# Reading a nanobody interface on UPF0102 protein A3B32_00620

The target is UPF0102 protein A3B32_00620 from Candidatus Uhrbacteria, or possibly one domain of it: MMTIGQRGERIAARYLMQQGYRVLVRGWHGGGCEIDLIALDGDEVVFVEVKTRRNIAMGFPEQAVGTAKLRHIERGAQAWLLAHDPKTRWRVDVVSILYRDGTPHLTHFRGIGYA

The starting binder is a 118-residue nanobody: QVQLVESGGGLVRPGGSLRLSCAASGSTFSDLTMGWYRQAPGKQRELVARIFTTGPAAYADSVKGRFTISRDNAKNAVYLQMNSLKPEDTAVYYCNAQSFFSGGREYWGQGTQVTVSS

Predicted complex (target, then binder):
């Protein structure tokens, strides 16, 4: 039985593959932290945070990732890079999935903080 | 916004040494992954060395054992110690910064020239 978050990650991975990304890892654990997805966009490594929500009233910022979560992403991503390809180009994306009446609506934010 | 200013470039004979410095301002330096890139005339810019926020470093194969990257968070500075210099090291050297808190956005200095010639 999959949780709402596990379903969201599966939806995000499918979306990224349909956009031409190569999904390398789902649920990477390293440095005591977890990265939801790691993918290649051409020769660039993309660390993907998947946000899954049921309620618009909470009510925003799909691109926003709190400082504590960014520290987790940083630790996990640096652990992955050091183990696999410490010289490669990289970025961080957010995929937001909002469920409305049981229907998922996906938005992909390339580069956190990028408008 | 991050501003980066390189210094320490110059002319040196083969086998010599130089130390490059990069001063950073405009962001929390300890949150920056720092690096040095170089670009020779007619060639693409290439990574020379990178130092992560937690201290580990990575090097291009062509400079391993000769170059050392280091950082001083108290001085908001990153350094590249270049030993046993070769004519092939001749290039403009650029300081680079990258932050997870800006999604990996890259910031670049203006560059400093290193010339290794007899």

The site combines a helix (L70 to L82), a loop (P86 to R89) and a strand (W90 to V92). The nanobody's CDR1 meets the helix, CDR2 spans helix and loop, and CDR3 lies across helix and strand. Framework residues L47 and D61 meet target K87. Numbering is sequential along each chain, without an antibody scheme.

All structures and binding changes here are computer predictions, not lab measurements. Each variant is built on, and compared with, the best design so far.

## The patch around target Q78 and W90

The first mutation is F52→E in CDR2, where the phenylalanine rests against target Q78, L81, L82 and P86. Predicted binding is much weaker, and no reliable complex emerges. The surface is mostly nonpolar, so glutamate probably gives up good packing while burying a charge that has no partner.

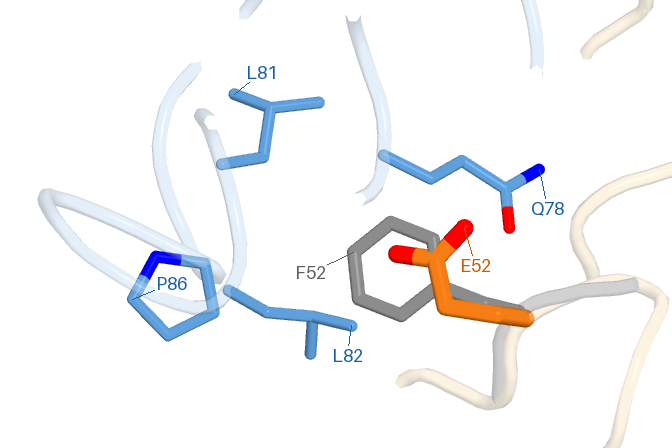
F52→E laid onto the earlier pose near target Q78, L81, L82 and P86, with the old side chain gray, the new one orange and target residues blue. The close-ups each come from a single predicted structure, whose polar contacts are dashed; some don't hold up in repeat predictions, and the text doesn't count them.

In CDR1, T33→F replaces a threonine that only grazes target Q78. This variant scores far below the start, and its placement is uncertain. A residue with little contact does not necessarily have room to grow, and the ring may simply be too large here.

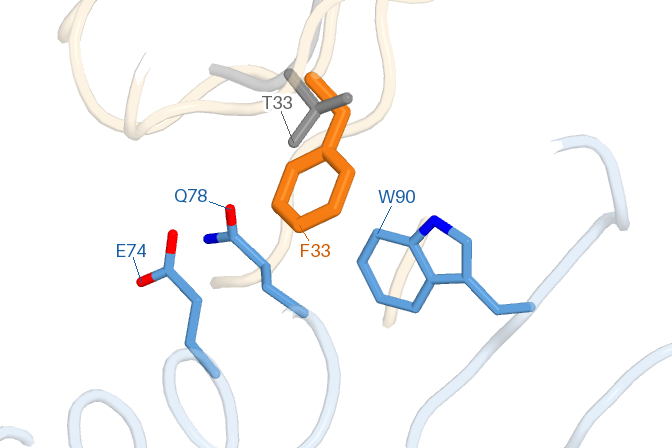
T33→F with target E74, Q78 and W90.

Q98→Y changes a CDR3 glutamine that lies against target W90 and hydrogen-bonds to both its backbone and its side chain. The mutation is predicted to be very harmful, leaving no dependable pose. Glutamine's amide can donate and accept hydrogen bonds, and a bulky tyrosine is unlikely to reproduce that geometry.

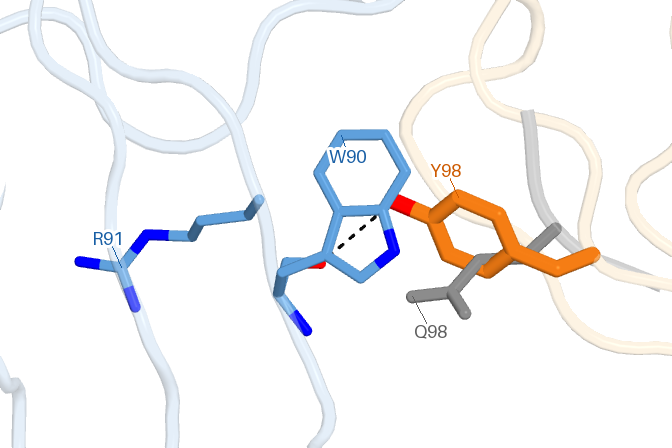
Q98→Y with target W90 and R91.

Also in CDR3, F100→P removes a ring that sits between the target's helix (E74, A77, Q78) and strand (W90, V92). The variant underperforms badly in silico and does not dock convincingly. Proline likely leaves that space unfilled, and it also constrains the loop's backbone.

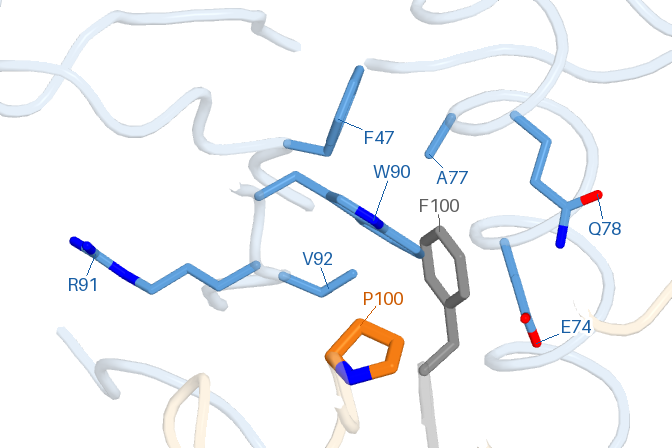
F100→P with target residues including E74, A77, Q78, W90 and V92.

T33→L and F100→Q come together, altering the light touch on target Q78 and the ring between helix and strand. The pair is expected to give a much weaker binder, with no trustworthy pose. Losing the aromatic ring could be explanation enough, but leucine's effect cannot be separated out.

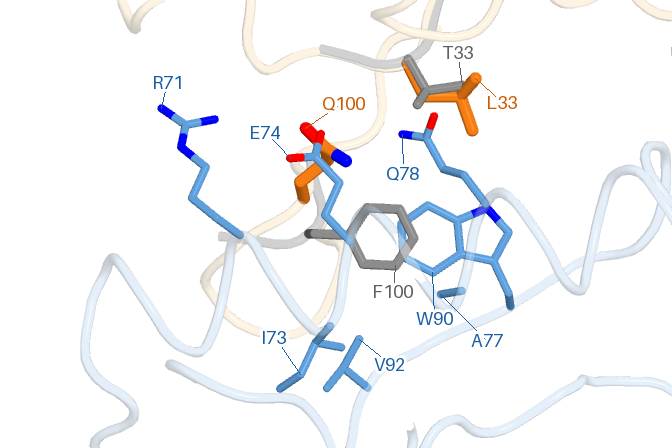
F100→Q and T33→L laid onto the earlier pose, with target residues including E74, Q78, W90 and V92.

## The target's P86 loop and the helix near R71

The next variant combines R50→M in CDR2 with S102→I in CDR3. The arginine hydrogen-bonds to the backbone of target P86 and T88 and leans on K87, while the serine just brushes I112. Predicted binding is far weaker, and the complex is poorly defined. Methionine's side chain cannot donate those hydrogen bonds, which is a plausible cause, though the isoleucine may contribute.

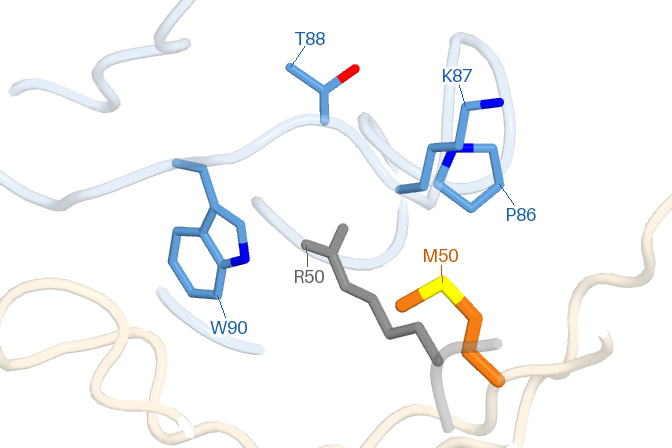
R50→M with target P86, K87, T88 and W90.

F100→L puts a smaller, still hydrophobic side chain in place of the ring touching target E74, A77, Q78, W90 and V92. It scores far below the start, without a settled binding mode. Hydrophobicity alone seems insufficient, perhaps because this space calls for a broad, flat group.

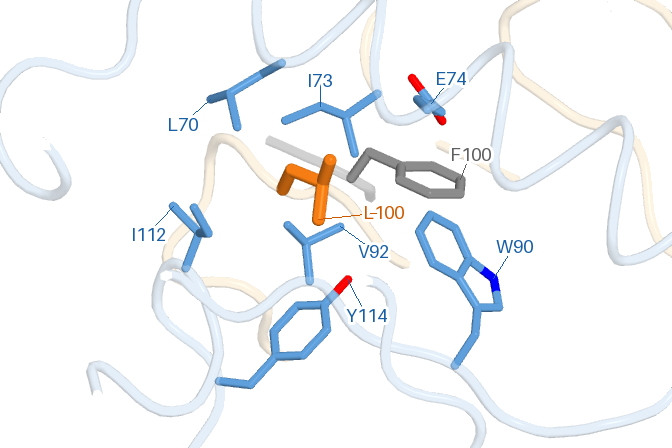
F100→L with target residues including L70, E74, W90 and V92.

D31→S changes the CDR1 aspartate that forms a salt bridge with target R71. The mutation is predicted to be very harmful, and the nanobody can no longer be placed reliably. Serine is polar but uncharged, so the charge pairing probably helps hold CDR1 against the helix.

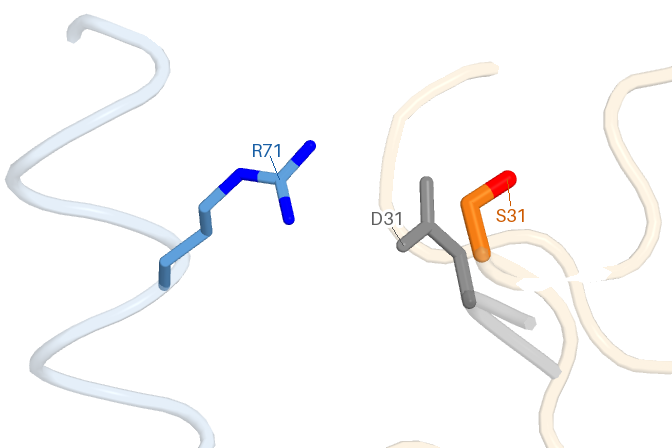
D31→S with target R71.

T33→V is paired with F101→M. The threonine has only its slight contact with target Q78, while the CDR3 phenylalanine covers T67, L70 and R71. Predicted binding is much stronger, and this becomes the best design so far, with both mutations carried forward.

V33 now nestles against target W90, and M101 keeps L70 and R71 but lets go of T67. The binder's backbone gains hydrogen bonds from T53 to target Q78 and from Y59 to target K87, while binder T54 loses its bond to Q78. Valine is about threonine's size, with a methyl replacing the hydroxyl, which may suit the neighboring tryptophan. Flexible methionine may also fit the helix better, so neither mutation gets sole credit.

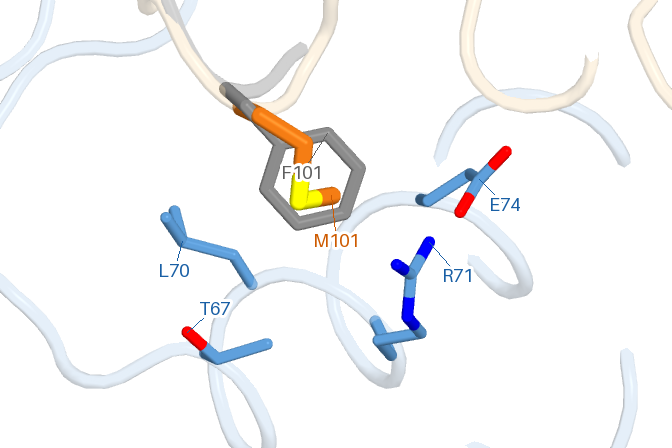
F101→M with target T67, L70, R71 and E74.

## The central positions, 52, 100 and 33

F52→M and Y59→S both fall in CDR2. F52 contacts target Q78, L81, L82 and P86, and Y59 supplies the backbone hydrogen bond to K87. The variant underperforms the best design so far by a wide margin and has no credible pose. As with glutamate at 52, losing the ring is a reasonable suspect, although the serine could share the blame.

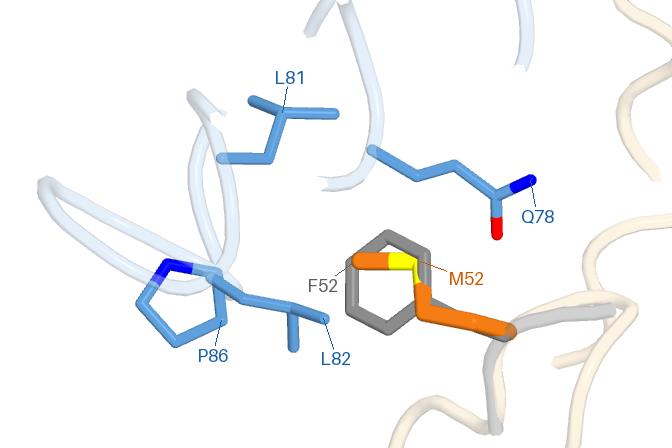
F52→M with target Q78, L81, L82 and P86.

F100→M swaps the ring between the target's helix and strand for a flexible chain. This is expected to be a much weaker binder. M100 still reaches target E74 and W90 but misses A77, Q78 and V92, which suggests that a slender side chain fills too little of the space.

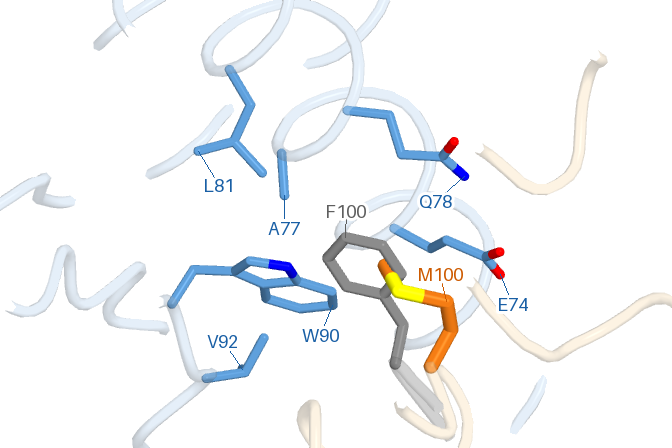
F100→M with target E74, A77, Q78, L81, W90 and V92.

F100→W places a larger aromatic at the same spot, among target E74, A77, Q78, W90 and V92. It scores below the best design so far, though by less than methionine does. Tryptophan keeps all those contacts, adds L81 and hydrogen-bonds to Q78. However, binder D31 now lies close to target E74, another negative charge. The larger ring may shift the fit unfavorably, so more contacts need not mean a better design.

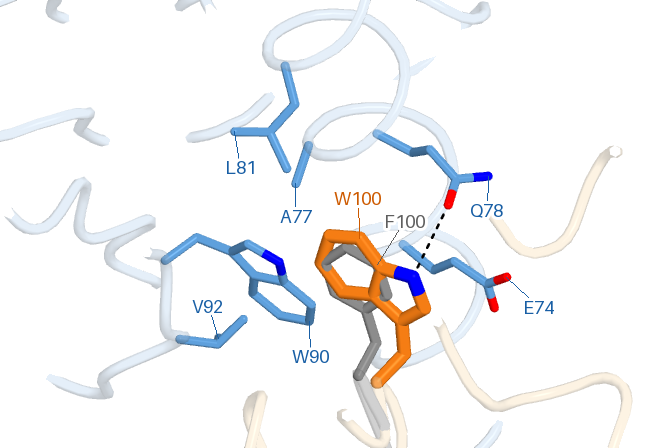
F100→W with target E74, A77, Q78, L81, W90 and V92.

V33→S changes the valine resting against target W90. Predicted binding is far weaker. Serine loses W90 and only skims Q78. The backbone hydrogen bonds from binder T53 and Y59 disappear, and T54 regains its bond to target Q78, much as in the starting design. Taken with the phenylalanine result, this suggests that position 33 needs a compact, nonpolar side chain.

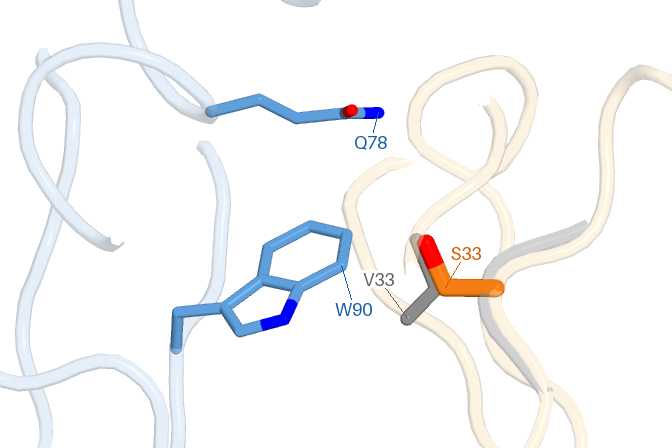
V33→S with target Q78 and W90.

## CDR3 along the strand, and the flank of CDR2

G103→Y adds a side chain to a CDR3 glycine whose contact is a backbone-to-backbone hydrogen bond with target V92. The mutation is predicted to be helpful, and it is carried forward in the new best design so far.

Y103 keeps that bond, fits against target V65, L70, V92, G111 and Y114, and hydrogen-bonds to the backbone of V65. Elsewhere, binder M101 picks up target E74, while R50 stops leaning on K87. The likely benefit is that the ring covers a largely hydrophobic patch that glycine left open, while the hydroxyl finds a polar partner.

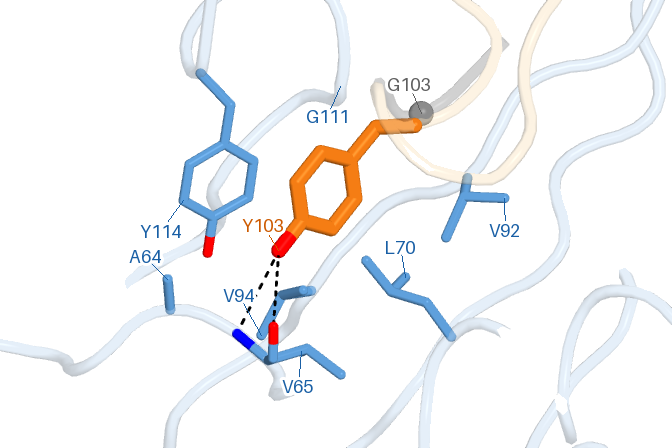
G103→Y with target residues including V65, L70, V92, G111 and Y114.

Y59→H arrives with G104→P. The tyrosine's backbone bonds to target K87, and the CDR3 glycine makes only glancing contact with W90 and R91. The variant scores far below the best design so far.

H59 hardly reaches K87, and P104 has no stable target contact. Binder Q98 loses its hydrogen bonds to W90, and F100 loses Q78. Contacts gained by R50, M101 and Y103, with target K87, T67 and A115 respectively, evidently do not compensate. Proline may distort CDR3, but the histidine's part is unknown.

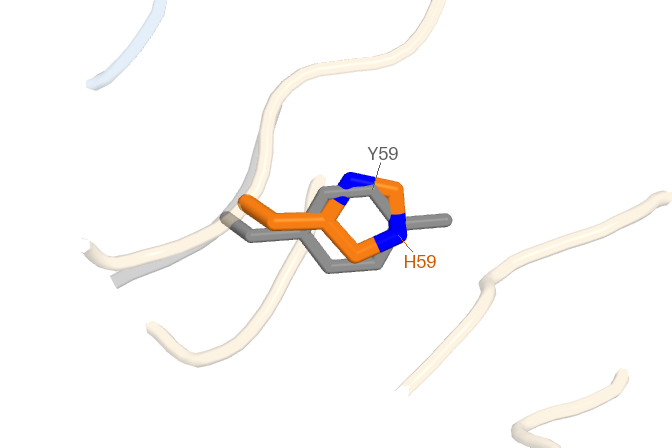
Y59→H, with no target residue close enough to be drawn.

Q98→F and E106→D both alter CDR3, where the glutamine hydrogen-bonds to target W90 and the glutamate sits at the fringe of R89. Together they are predicted to be very harmful, and the pose becomes unreliable. Phenylalanine cannot make glutamine's hydrogen bonds, so this fits the tyrosine result, although the aspartate is not tested alone.

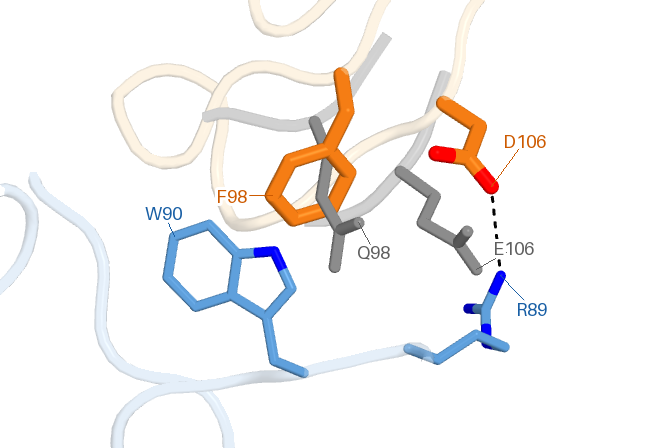
Q98→F and E106→D with target R89 and W90.

In CDR2, P56→L and Y59→F change a proline touching target L82 and the tyrosine whose backbone bonds to K87. The pair is predicted to be harmless but brings no gain, so it is not kept. L56 still meets L82, F59 only brushes K87, and binder M101 loses target E74. Leucine seems an adequate nonpolar substitute, and the bond to K87 appears dispensable in this combination.

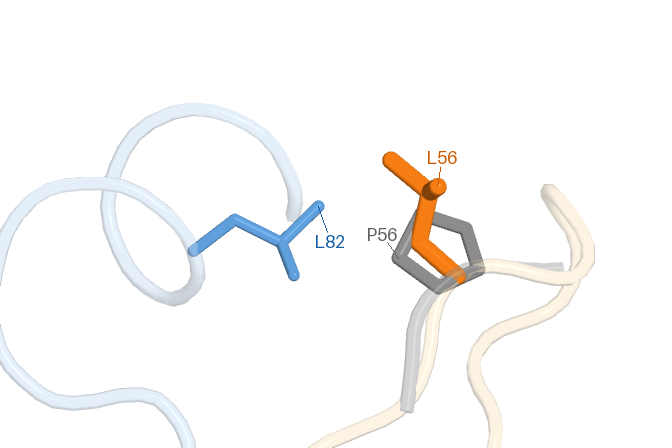
P56→L with target L82.

Y59→D and G104→A change the tyrosine beside target K87 and the glycine near W90 and R91. The result is expected to be a much weaker binder, with no clear docking arrangement. Position 59 may prefer a large aromatic, or CDR3 may need glycine's flexibility at 104. The contacts cannot distinguish these possibilities.

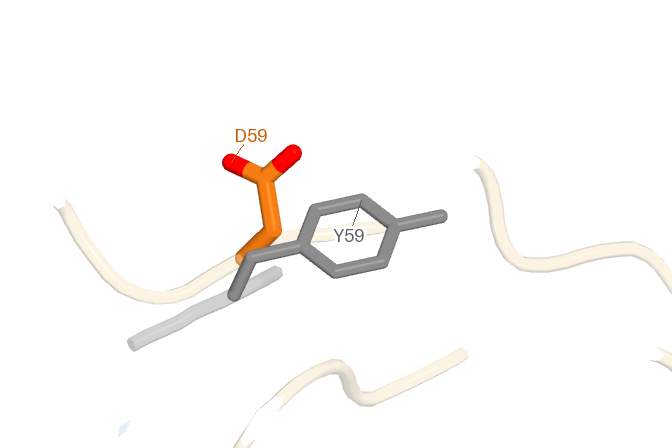
Y59→D, with no target residue near enough to be shown.

## What this target wants from a binder

The best design overall carries T33→V, F101→M and G103→Y: QVQLVESGGGLVRPGGSLRLSCAASGSTFSDLVMGWYRQAPGKQRELVARIFTTGPAAYADSVKGRFTISRDNAKNAVYLQMNSLKPEDTAVYYCNAQSFMSYGREYWGQGTQVTVSS

It scores far above the start, and its interface is predicted with confidence.

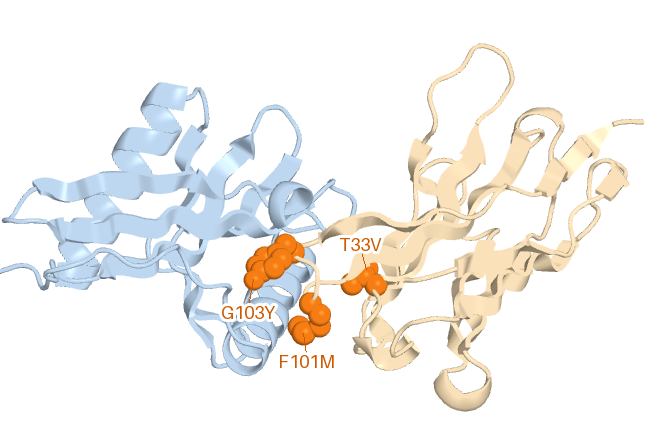
The whole final complex, with the target pale blue, the binder pale orange and the side chains that differ from the start as orange spheres.

The predictions favor a core of well-fitted nonpolar side chains. Binder F100 spans the target's helix and strand, F52 covers the patch around L81, L82 and P86, and a compact V33 sits against W90. Y103 extends the interface toward target V65 and Y114 while keeping the backbone bond to V92. Methionine at 101 suits the surface at L70 and R71, though its own contribution is not isolated.

Around that core, they favor keeping the polar partners: binder D31 for target R71, Q98 for W90 and, less certainly, R50 for the backbone of P86 and T88. Binder T53, bonded to target E74 and Q78, and D61, paired with K87, persist but are untested.

The changes to avoid, by these predictions, are a smaller or larger residue at 100, a negative charge at 52, a bulky ring or a polar serine at 33, an aromatic at 98, and loss of the charge at 31. Positions 56 and 59 appear to accept leucine and phenylalanine together. Other changes at 59 and 104 deserve caution, since they appear only in paired mutations that are predicted to weaken binding.